Reading a nanobody interface on a FeoA-like domain, one mutant at a time

The target is the bacterial ferrous iron transporter FeoA-like domain-containing protein, possibly one domain of a longer chain. FeoA-like domains are small and are associated with bacterial uptake of ferrous iron. The binder is a nanobody, a single antibody domain that reaches its target mainly through three loops, CDR1, CDR2 and CDR3. Every structure and every binding effect described here, however plausible, is computed; none has been measured.

Target sequence: MTSLDRVEENGRARVVDIQGGWGIRGRLGQMGIHPGDLLTVRRCGALRGPILIEVHGFQVALGRGIARRILVEGVK

Starting binder sequence: QVQLQESGGGLVQAGGSLRLSCVASGRSFSDSLMVWFRQAPGKERKFVAAIAGGGTIYAESVKGRFTISRDNAKNTVHLQMNSLKPEDTAVYYCHSEDDRSGDGYWGKGTQVTVSS

The predicted pose of the binder on its target:
Amino acid sequence: MTSLDRVEENGRARVVDIQGGWGIRGRLGQMGIHPGDLLTVRRCGALRGPILIEVHGFQVALGRGIARRILVEGVK
Amino acid sequence: QVQLQESGGGLVQAGGSLRLSCVASGRSFSDSLMVWFRQAPGKERKFVAAIAGGGTIYAESVKGRFTISRDNAKNTVHLQMNSLKPEDTAVYYCHSEDDRSGDGYWGKGTQVTVSS
């Protein structure tokens, strides 16, 4: 288990947990990100840049701070 | 209170250019995620471009034509749109997130219309 910000480009991962209060969970839920969802990391920005993921066929950009709060497990 | 305000939209002929601005107020967003999305009538909101820290990412459909940039001194992000096509017609939204709290902020949008 690791955080989303450590998943390699083109890596697939399943959301295990989202760390934080109701605000962050509500916001991520509006973008289709819940525990159990499968994500694909499409692009990682250089250094501390944004992370582009795909979930349910839609692309979502996240900052590294938020990505660190999304705990995931790798999927083959 | 954090507020995002977009400007710079308008009507332009195909092949033309526009520059959108998004000014953030209420706090500094240096190095924070700033995102442009767009939504055409009857369609879902789509990712356009993002900037955070020293990195940028673009949707494939705009790569090479659009450039996102940031002026931290003015707490402003820009989207330079060149070689515009009718398919770029949409309401463009600025979005940001607070790296510490996880809160997200949206602007009200600015209309871009590209005529053929």

Residues are numbered sequentially along each chain, not by an antibody scheme. The target site mixes two characters. It has greasy patches, with I24, L28, M31 and I66 on helices and L52, F58, A61 and L62 on strands. Around them sit several arginines, R27, R43, R48, R64 and R69, which make the surface positively charged. Glycines and P50 shape the loops between.

In the starting model, binder L33 (CDR1) rests against target L62, and framework residues V35, E44 and F47 cover A61, F58 and L52. In CDR2, A50 and A52 lie by P50, while I57 spans the strand from R43 to L52. In CDR3, E97 pairs its charge with R27, and its side chain also hydrogen-bonds to the backbone of G63. D99, R100 and G102 add hydrogen bonds nearby. This is the first parent sequence.

The first mutant carries two replacements, L33→H in CDR1 and E97→Q in CDR3. Its predicted binding outcome, with the parent sequence as the point of comparison, is a large loss. The model does not place this mutant reliably, so its new contacts cannot be read. One possible reason is that histidine is more polar than leucine and suits greasy L62 less well, but the pair cannot be separated. The parent stays.

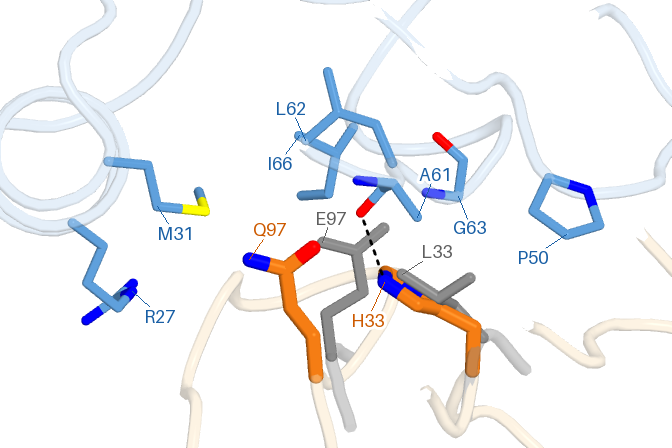
Close-up of L33→H and E97→Q, with the old side chains gray, the new ones orange and target residues, including R27, L62 and G63, blue. Here and below, any dashes link polar atoms that lie close in one sampled model; the text counts only contacts that most of the models share.

The next mutant has a single replacement in CDR3, G102→L. There is reason to expect that it makes binding to the target weaker. In the parent, G102 has no side chain and contributes a backbone hydrogen bond to target R27; the mutant's own pose is too uncertain to interpret. Perhaps leucine adds bulk without any polar group to offer the nearby arginines. The parent is unchanged.

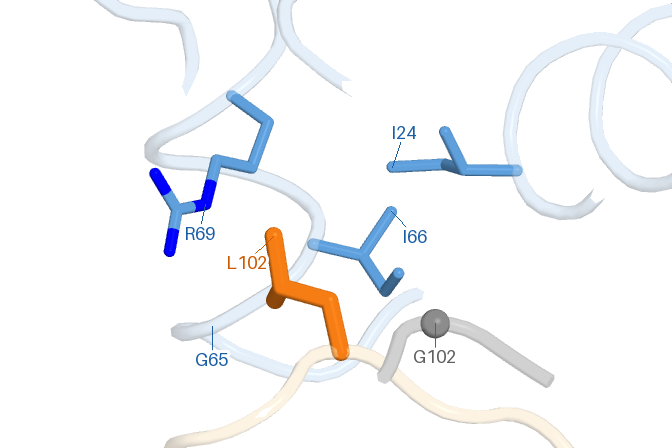
Close-up of G102→L, with target residues I24, G65, I66 and R69.

Now take R100→P, also in CDR3. Carrying it, the binder is predicted to attach to the target far less firmly. R100 meets target R69 through its backbone, not its long charged side chain. No dependable pose exists for the mutant, but proline's ring restricts the backbone, which may disturb the loop here. The parent sequence is kept.

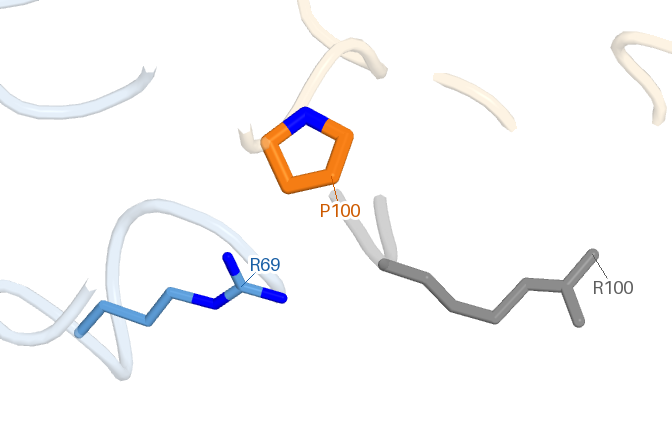
Close-up of R100→P, the variant laid onto the earlier design's pose, with target residue R69.

The following mutant combines L33→M with E97→N. Its affinity probably stays level with the parent sequence. M33 still covers L62 and also reaches P50 and A61. N97 gives up the contacts with R27, I66 and G63, leaving only a slight touch on M31. Elsewhere, F47 gains a backbone hydrogen bond to Q59 and D99 gains contacts with G63 and I66, while G102 loses its bond to R27. A plausible reading is that methionine, also large and greasy, helps offset what N97 gives up. The parent does not change.

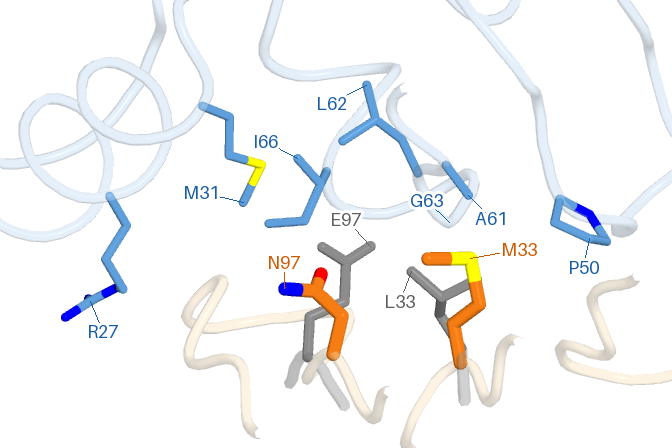
Close-up of L33→M and E97→N, with target residues including R27, M31, L62 and I66.

Two glycines are exchanged next, G55→D in CDR2 and G104→F in CDR3. The predicted summary is an improvement. D55 now lies against G49, and its side chain hydrogen-bonds to the backbone of A46. F104, where glycine made little contact, covers R27, L28, M31 and I66. The salt bridge to R27 passes from E97 to D103, and L33 gains P50. The large aromatic ring probably suits this greasy helix face, though the pair was tested together. Both replacements are carried forward into a new parent sequence.

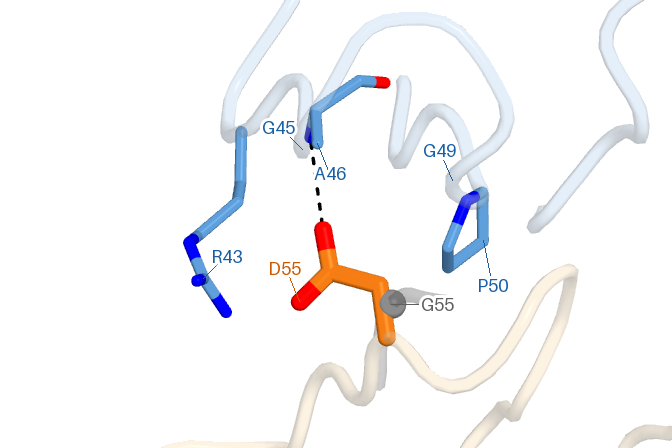
Close-up of G55→D, with target residues R43, G45, A46, G49 and P50.

From this parent, one mutant makes a single replacement, F104→D. Its predicted binding outcome, compared with the parent, is a loss. D104 forms a salt bridge with R27 but no longer covers L28, M31 or I66. Because nothing else changes, this mutant isolates the position: a small charged side chain is probably a poor substitute for a greasy ring here, even with an arginine alongside. F104 stays.

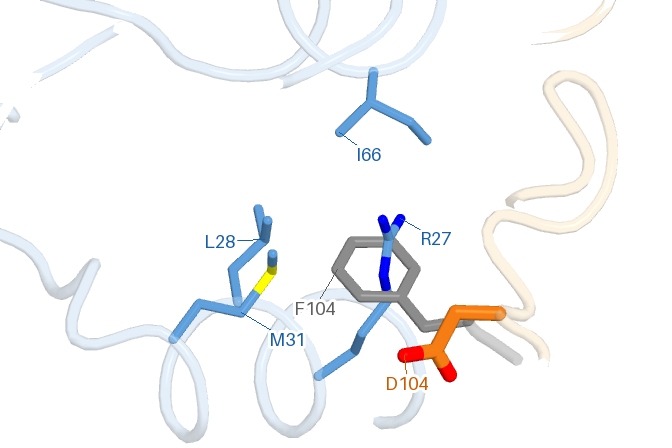
Close-up of F104→D, with target residues R27, L28, M31 and I66.

The next mutant carries A52→E in CDR2 and D99→E in CDR3. There is reason to expect that the pair makes binding stronger. A52 only touched G49 and P50; E52 keeps both, adds G63, and its side chain hydrogen-bonds to the backbone of R64. E99 keeps its bonds to G65 and R69 and adds contact with I66. D55 now pairs with R48, while R100 and G102 lose their backbone bonds. Longer acidic side chains plausibly suit a surface this rich in arginine, though the two replacements cannot be ranked. Both enter the parent sequence.

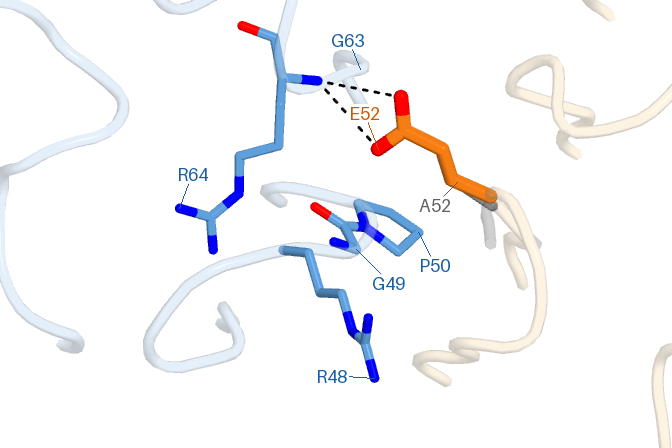
Close-up of A52→E, with target residues R48, G49, P50, G63 and R64.

Consider L33→F together with E52→D. Carrying them, the binder is predicted to attach far less firmly. F33 keeps the contacts of leucine and adds A61. D52 keeps G49 and P50 but loses G63 and the bond to R64, and F47 loses its backbone bond to Q59. Aspartate has the same charge as glutamate but is shorter, so lost reach may matter, with the caveat that F33 came along. The parent stays.

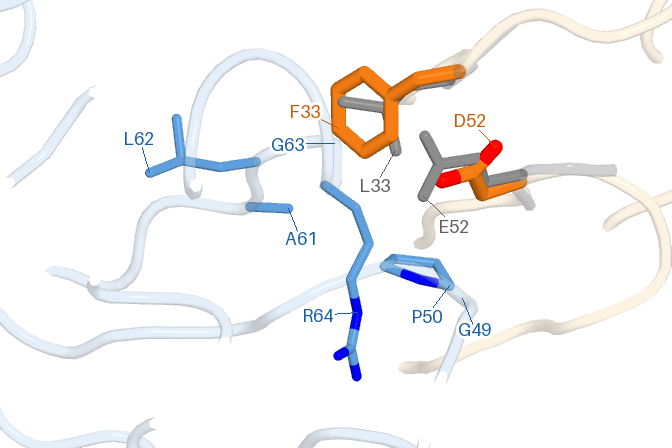
Close-up of L33→F and E52→D, with target residues including P50, A61, L62 and R64.

In another mutant the replacements are E52→R and D103→T. Its affinity probably sinks well below the parent sequence. R52 hydrogen-bonds to the backbone of R48 but sets its positive charge close to that residue's own. T103 loses the salt bridge with R27, and the pairings of D55 with R48 and E60 with R43 vanish too. Swapping acids for a basic and a neutral residue likely suits an arginine-rich surface badly. The parent is kept.

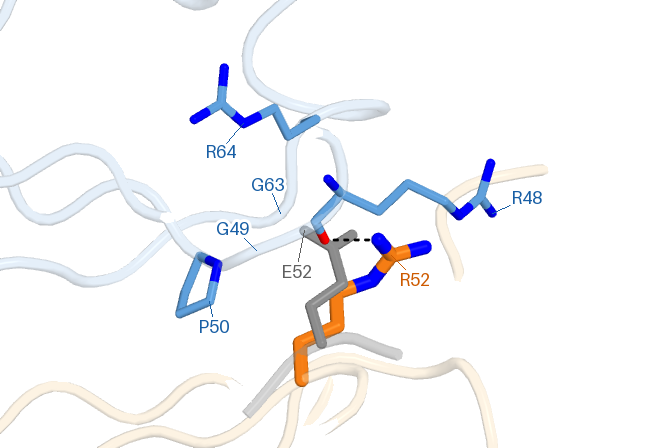
Close-up of E52→R, with target residues R48, G49, P50, G63 and R64.

Next come L33→D and D103→Y. The predicted summary is a setback, and a large one. In the parent, L33 sits against P50, L62 and G63, and D103 pairs with R27. The mutant's pose is too unsure to show what replaces these contacts. A charged side chain in the greasy spot of L33 is a likely problem, but the loss of the acid at 103 may contribute. Neither replacement is kept.

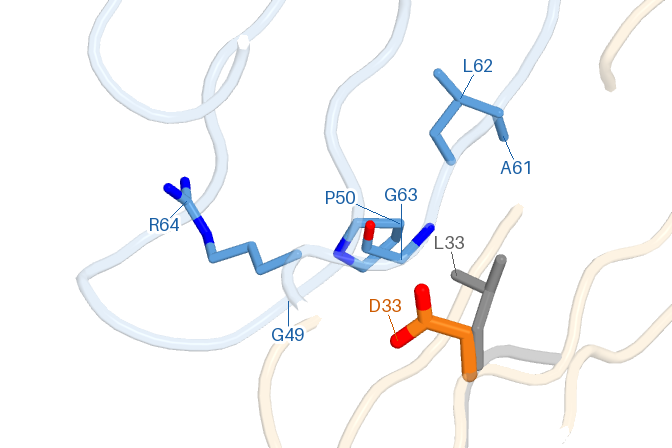
Close-up of L33→D, with target residues including P50, A61, L62 and R64.

The next pair is D55→Y in CDR2 and H95→I at the base of CDR3. The predicted binding outcome, against the parent sequence, is a wash. Y55 still lies on R48 and G49 but cannot form the salt bridge. H95 had only a slight contact with M31, and I95 has no lasting one. F104 loses some contact with R27 and L28, while D103 gains some with R27. Tyrosine's large ring may make up for the missing charge. The parent stays as it was.

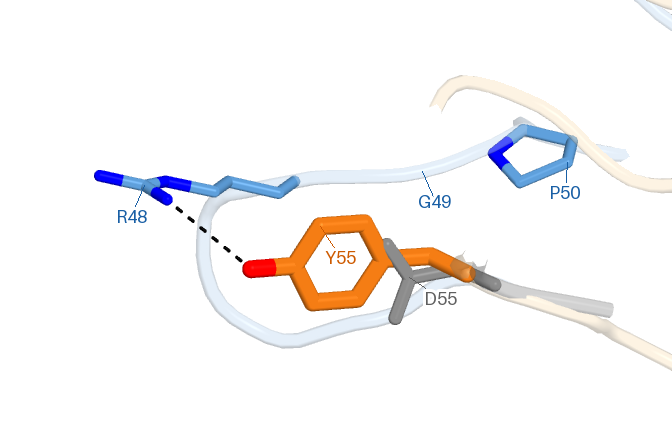
Close-up of D55→Y, with target residues R48, G49 and P50.

Position 102 returns with G102→Y, a single replacement. There is reason to expect that it makes binding stronger. Y102 covers I24, I66 and R69, hydrogen-bonds with R69, and makes a backbone hydrogen bond to R27; E99 gives up its backbone bond to R69. Tyrosine is both aromatic and polar, which probably fits a spot where greasy residues and arginines meet. Leucine, tried here in an earlier parent, has no polar group. Y102 joins the parent sequence.

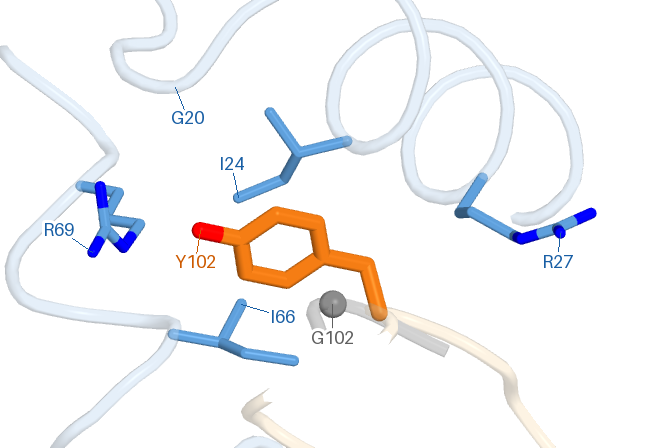
Close-up of G102→Y, with target residues G20, I24, R27, I66 and R69.

A mutant with L33→V and V35→I follows. Carrying both, the binder is predicted to attach less firmly. V33 keeps P50 and G63 but loses L62, while I35 stays on A61 just as valine did. A few contacts appear elsewhere, such as E52 with R64, without rescuing the prediction. Valine is smaller than leucine and may leave L62 poorly covered, though this pair alone cannot prove it. The parent is unchanged.

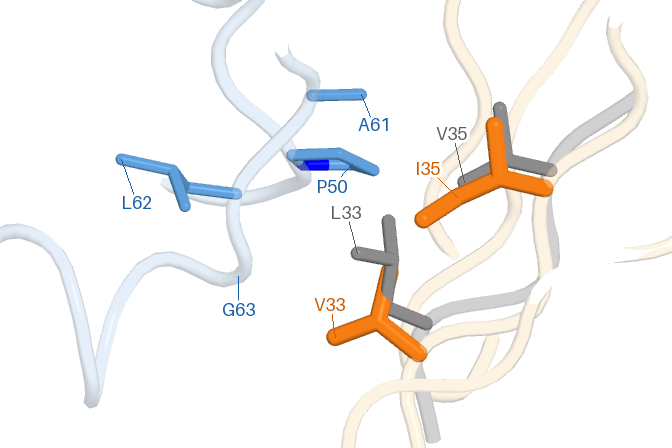
Close-up of L33→V and V35→I, with target residues P50, A61, L62 and G63.

V35→I appears again, now with E97→D. The mutant's affinity probably sinks far below the parent sequence. I35 again keeps A61. D97 loses both the side-chain hydrogen bond to the backbone of G63 and the contact with I66, and F104 loses L28. Aspartate may simply be too short. The equally short N97 was tolerated earlier, but beside M33 and in a different parent, so the point is not settled. E97 and V35 remain.

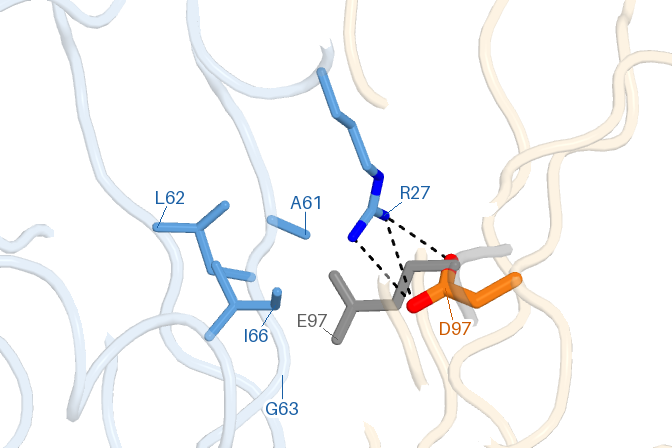
Close-up of E97→D, with target residues R27, A61, L62, G63 and I66.

E97→D is then combined with D103→R. The predicted summary is a large setback. D97 keeps I66 this time but not the bond to G63. R103 puts a positive charge close to R27, where the parent has a salt bridge. Y102 shifts from I66 to G23, and F104 loses L28. Repulsion between like charges is a likely contributor, but E97→D may be another. The parent stays.

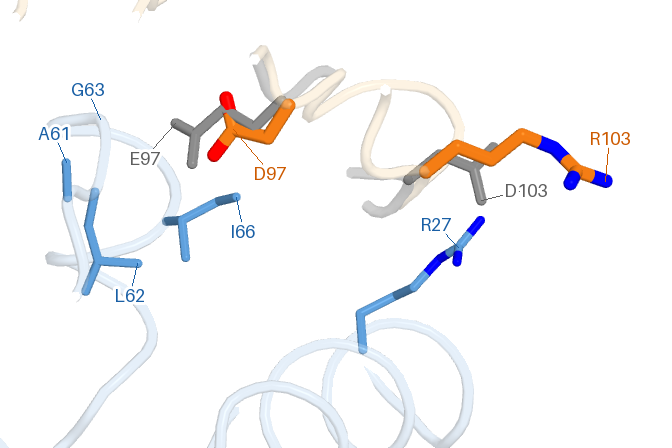
Close-up of E97→D and D103→R, with target residues including R27, G63 and I66.

Two aromatic positions change together in Y102→E and F104→W. The predicted binding outcome, against the parent sequence, is a loss. E102 forms a salt bridge with R69 and hydrogen-bonds to the backbone of G21, but loses I66 and the backbone bond to R27. W104 gains I24 and gives up L28 and L62. With contacts both won and lost, the model explains this result only in part; less greasy cover from residue 102 is one possibility. Neither is adopted.

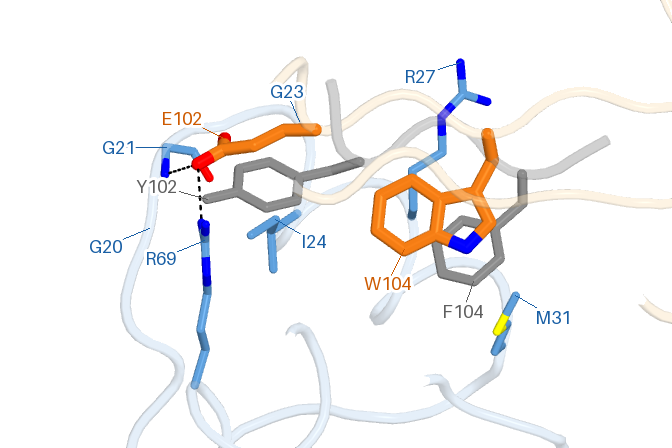
Close-up of Y102→E and F104→W, with target residues including I24, R27, M31 and R69.

L33→V is now tested alone. There is reason to expect that it makes binding weaker. V33 touches P50 and G63 but not L62, as it did beside I35. This isolates the replacement, and the smaller side chain is the likely reason. L33 stays.

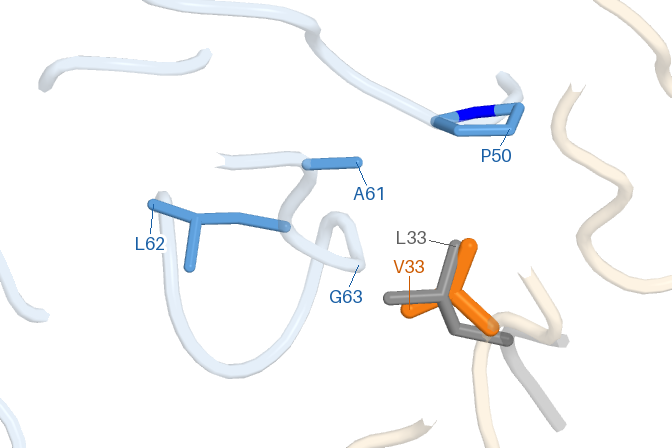
Close-up of L33→V, with target residues P50, A61, L62 and G63.

Finally in this series, L33→F is paired with E52→Q. Carrying both, the binder is predicted to attach less firmly. F33 adds A61, and Q52 keeps every listed contact of E52, including the bond to the backbone of R64. The visible losses are V35 from A61 and D55 from R48. These do not fully explain the result; glutamine's missing negative charge may count among so many arginines. The parent stays.

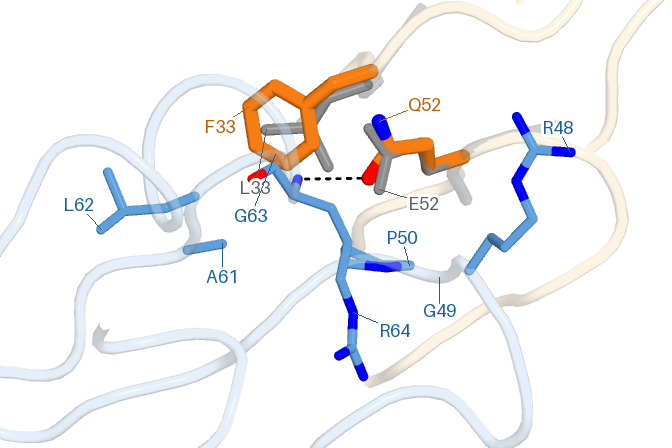
Close-up of L33→F and E52→Q, with target residues including R48, P50, L62 and R64.

The overall best is therefore the parent that includes Y102. It carries A52→E, G55→D, D99→E, G102→Y and G104→F, and is predicted to bind far better than the starting design.

Final binder sequence: QVQLQESGGGLVQAGGSLRLSCVASGRSFSDSLMVWFRQAPGKERKFVAAIEGGDTIYAESVKGRFTISRDNAKNTVHLQMNSLKPEDTAVYYCHSEDERSYDFYWGKGTQVTVSS

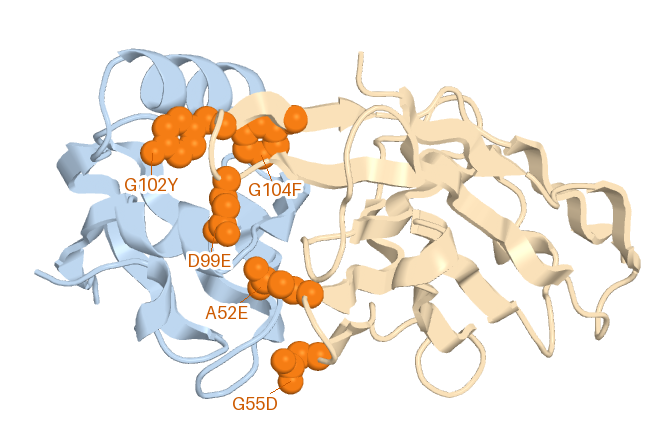
The whole final complex, target pale blue and binder pale orange, with the side chains that differ from the start as orange spheres.

What does this target want from a binder? The predictions favor greasy cover matched with negative charge. At 33, leucine does best: valine alone is worse, methionine is level beside N97, and phenylalanine, histidine and aspartate appear only in losing pairs. At 104, a large aromatic ring is favored over aspartate; tryptophan remains unresolved because it came with E102. At 102, tyrosine is favored, while leucine was a loss in an earlier parent. V35, F47 and I57 supply further greasy contact from the binder's framework and CDR2.

Acids suit the arginines. Glutamate at 52 is favored, since aspartate, glutamine and arginine all sit in losing pairs, though none was tested alone. D103 faces R27, and every mutant that replaces it is a large loss, again always with a partner. Glutamate at 97 looks better than aspartate in the later parents, with the same doubt. E99 rests on one winning pair. Position 55 is more forgiving, since tyrosine costs nothing in the prediction.

What to avoid, on these predictions, is proline at 100, a small or charged side chain at 33, and the loss of the ring at 104. Added positive charge facing R27 or R48 also looks unwise, though it was seen only in pairs. A new salt bridge is not enough by itself: D104 gained one with R27 and was still predicted to bind less well, because the greasy surface around it was left uncovered.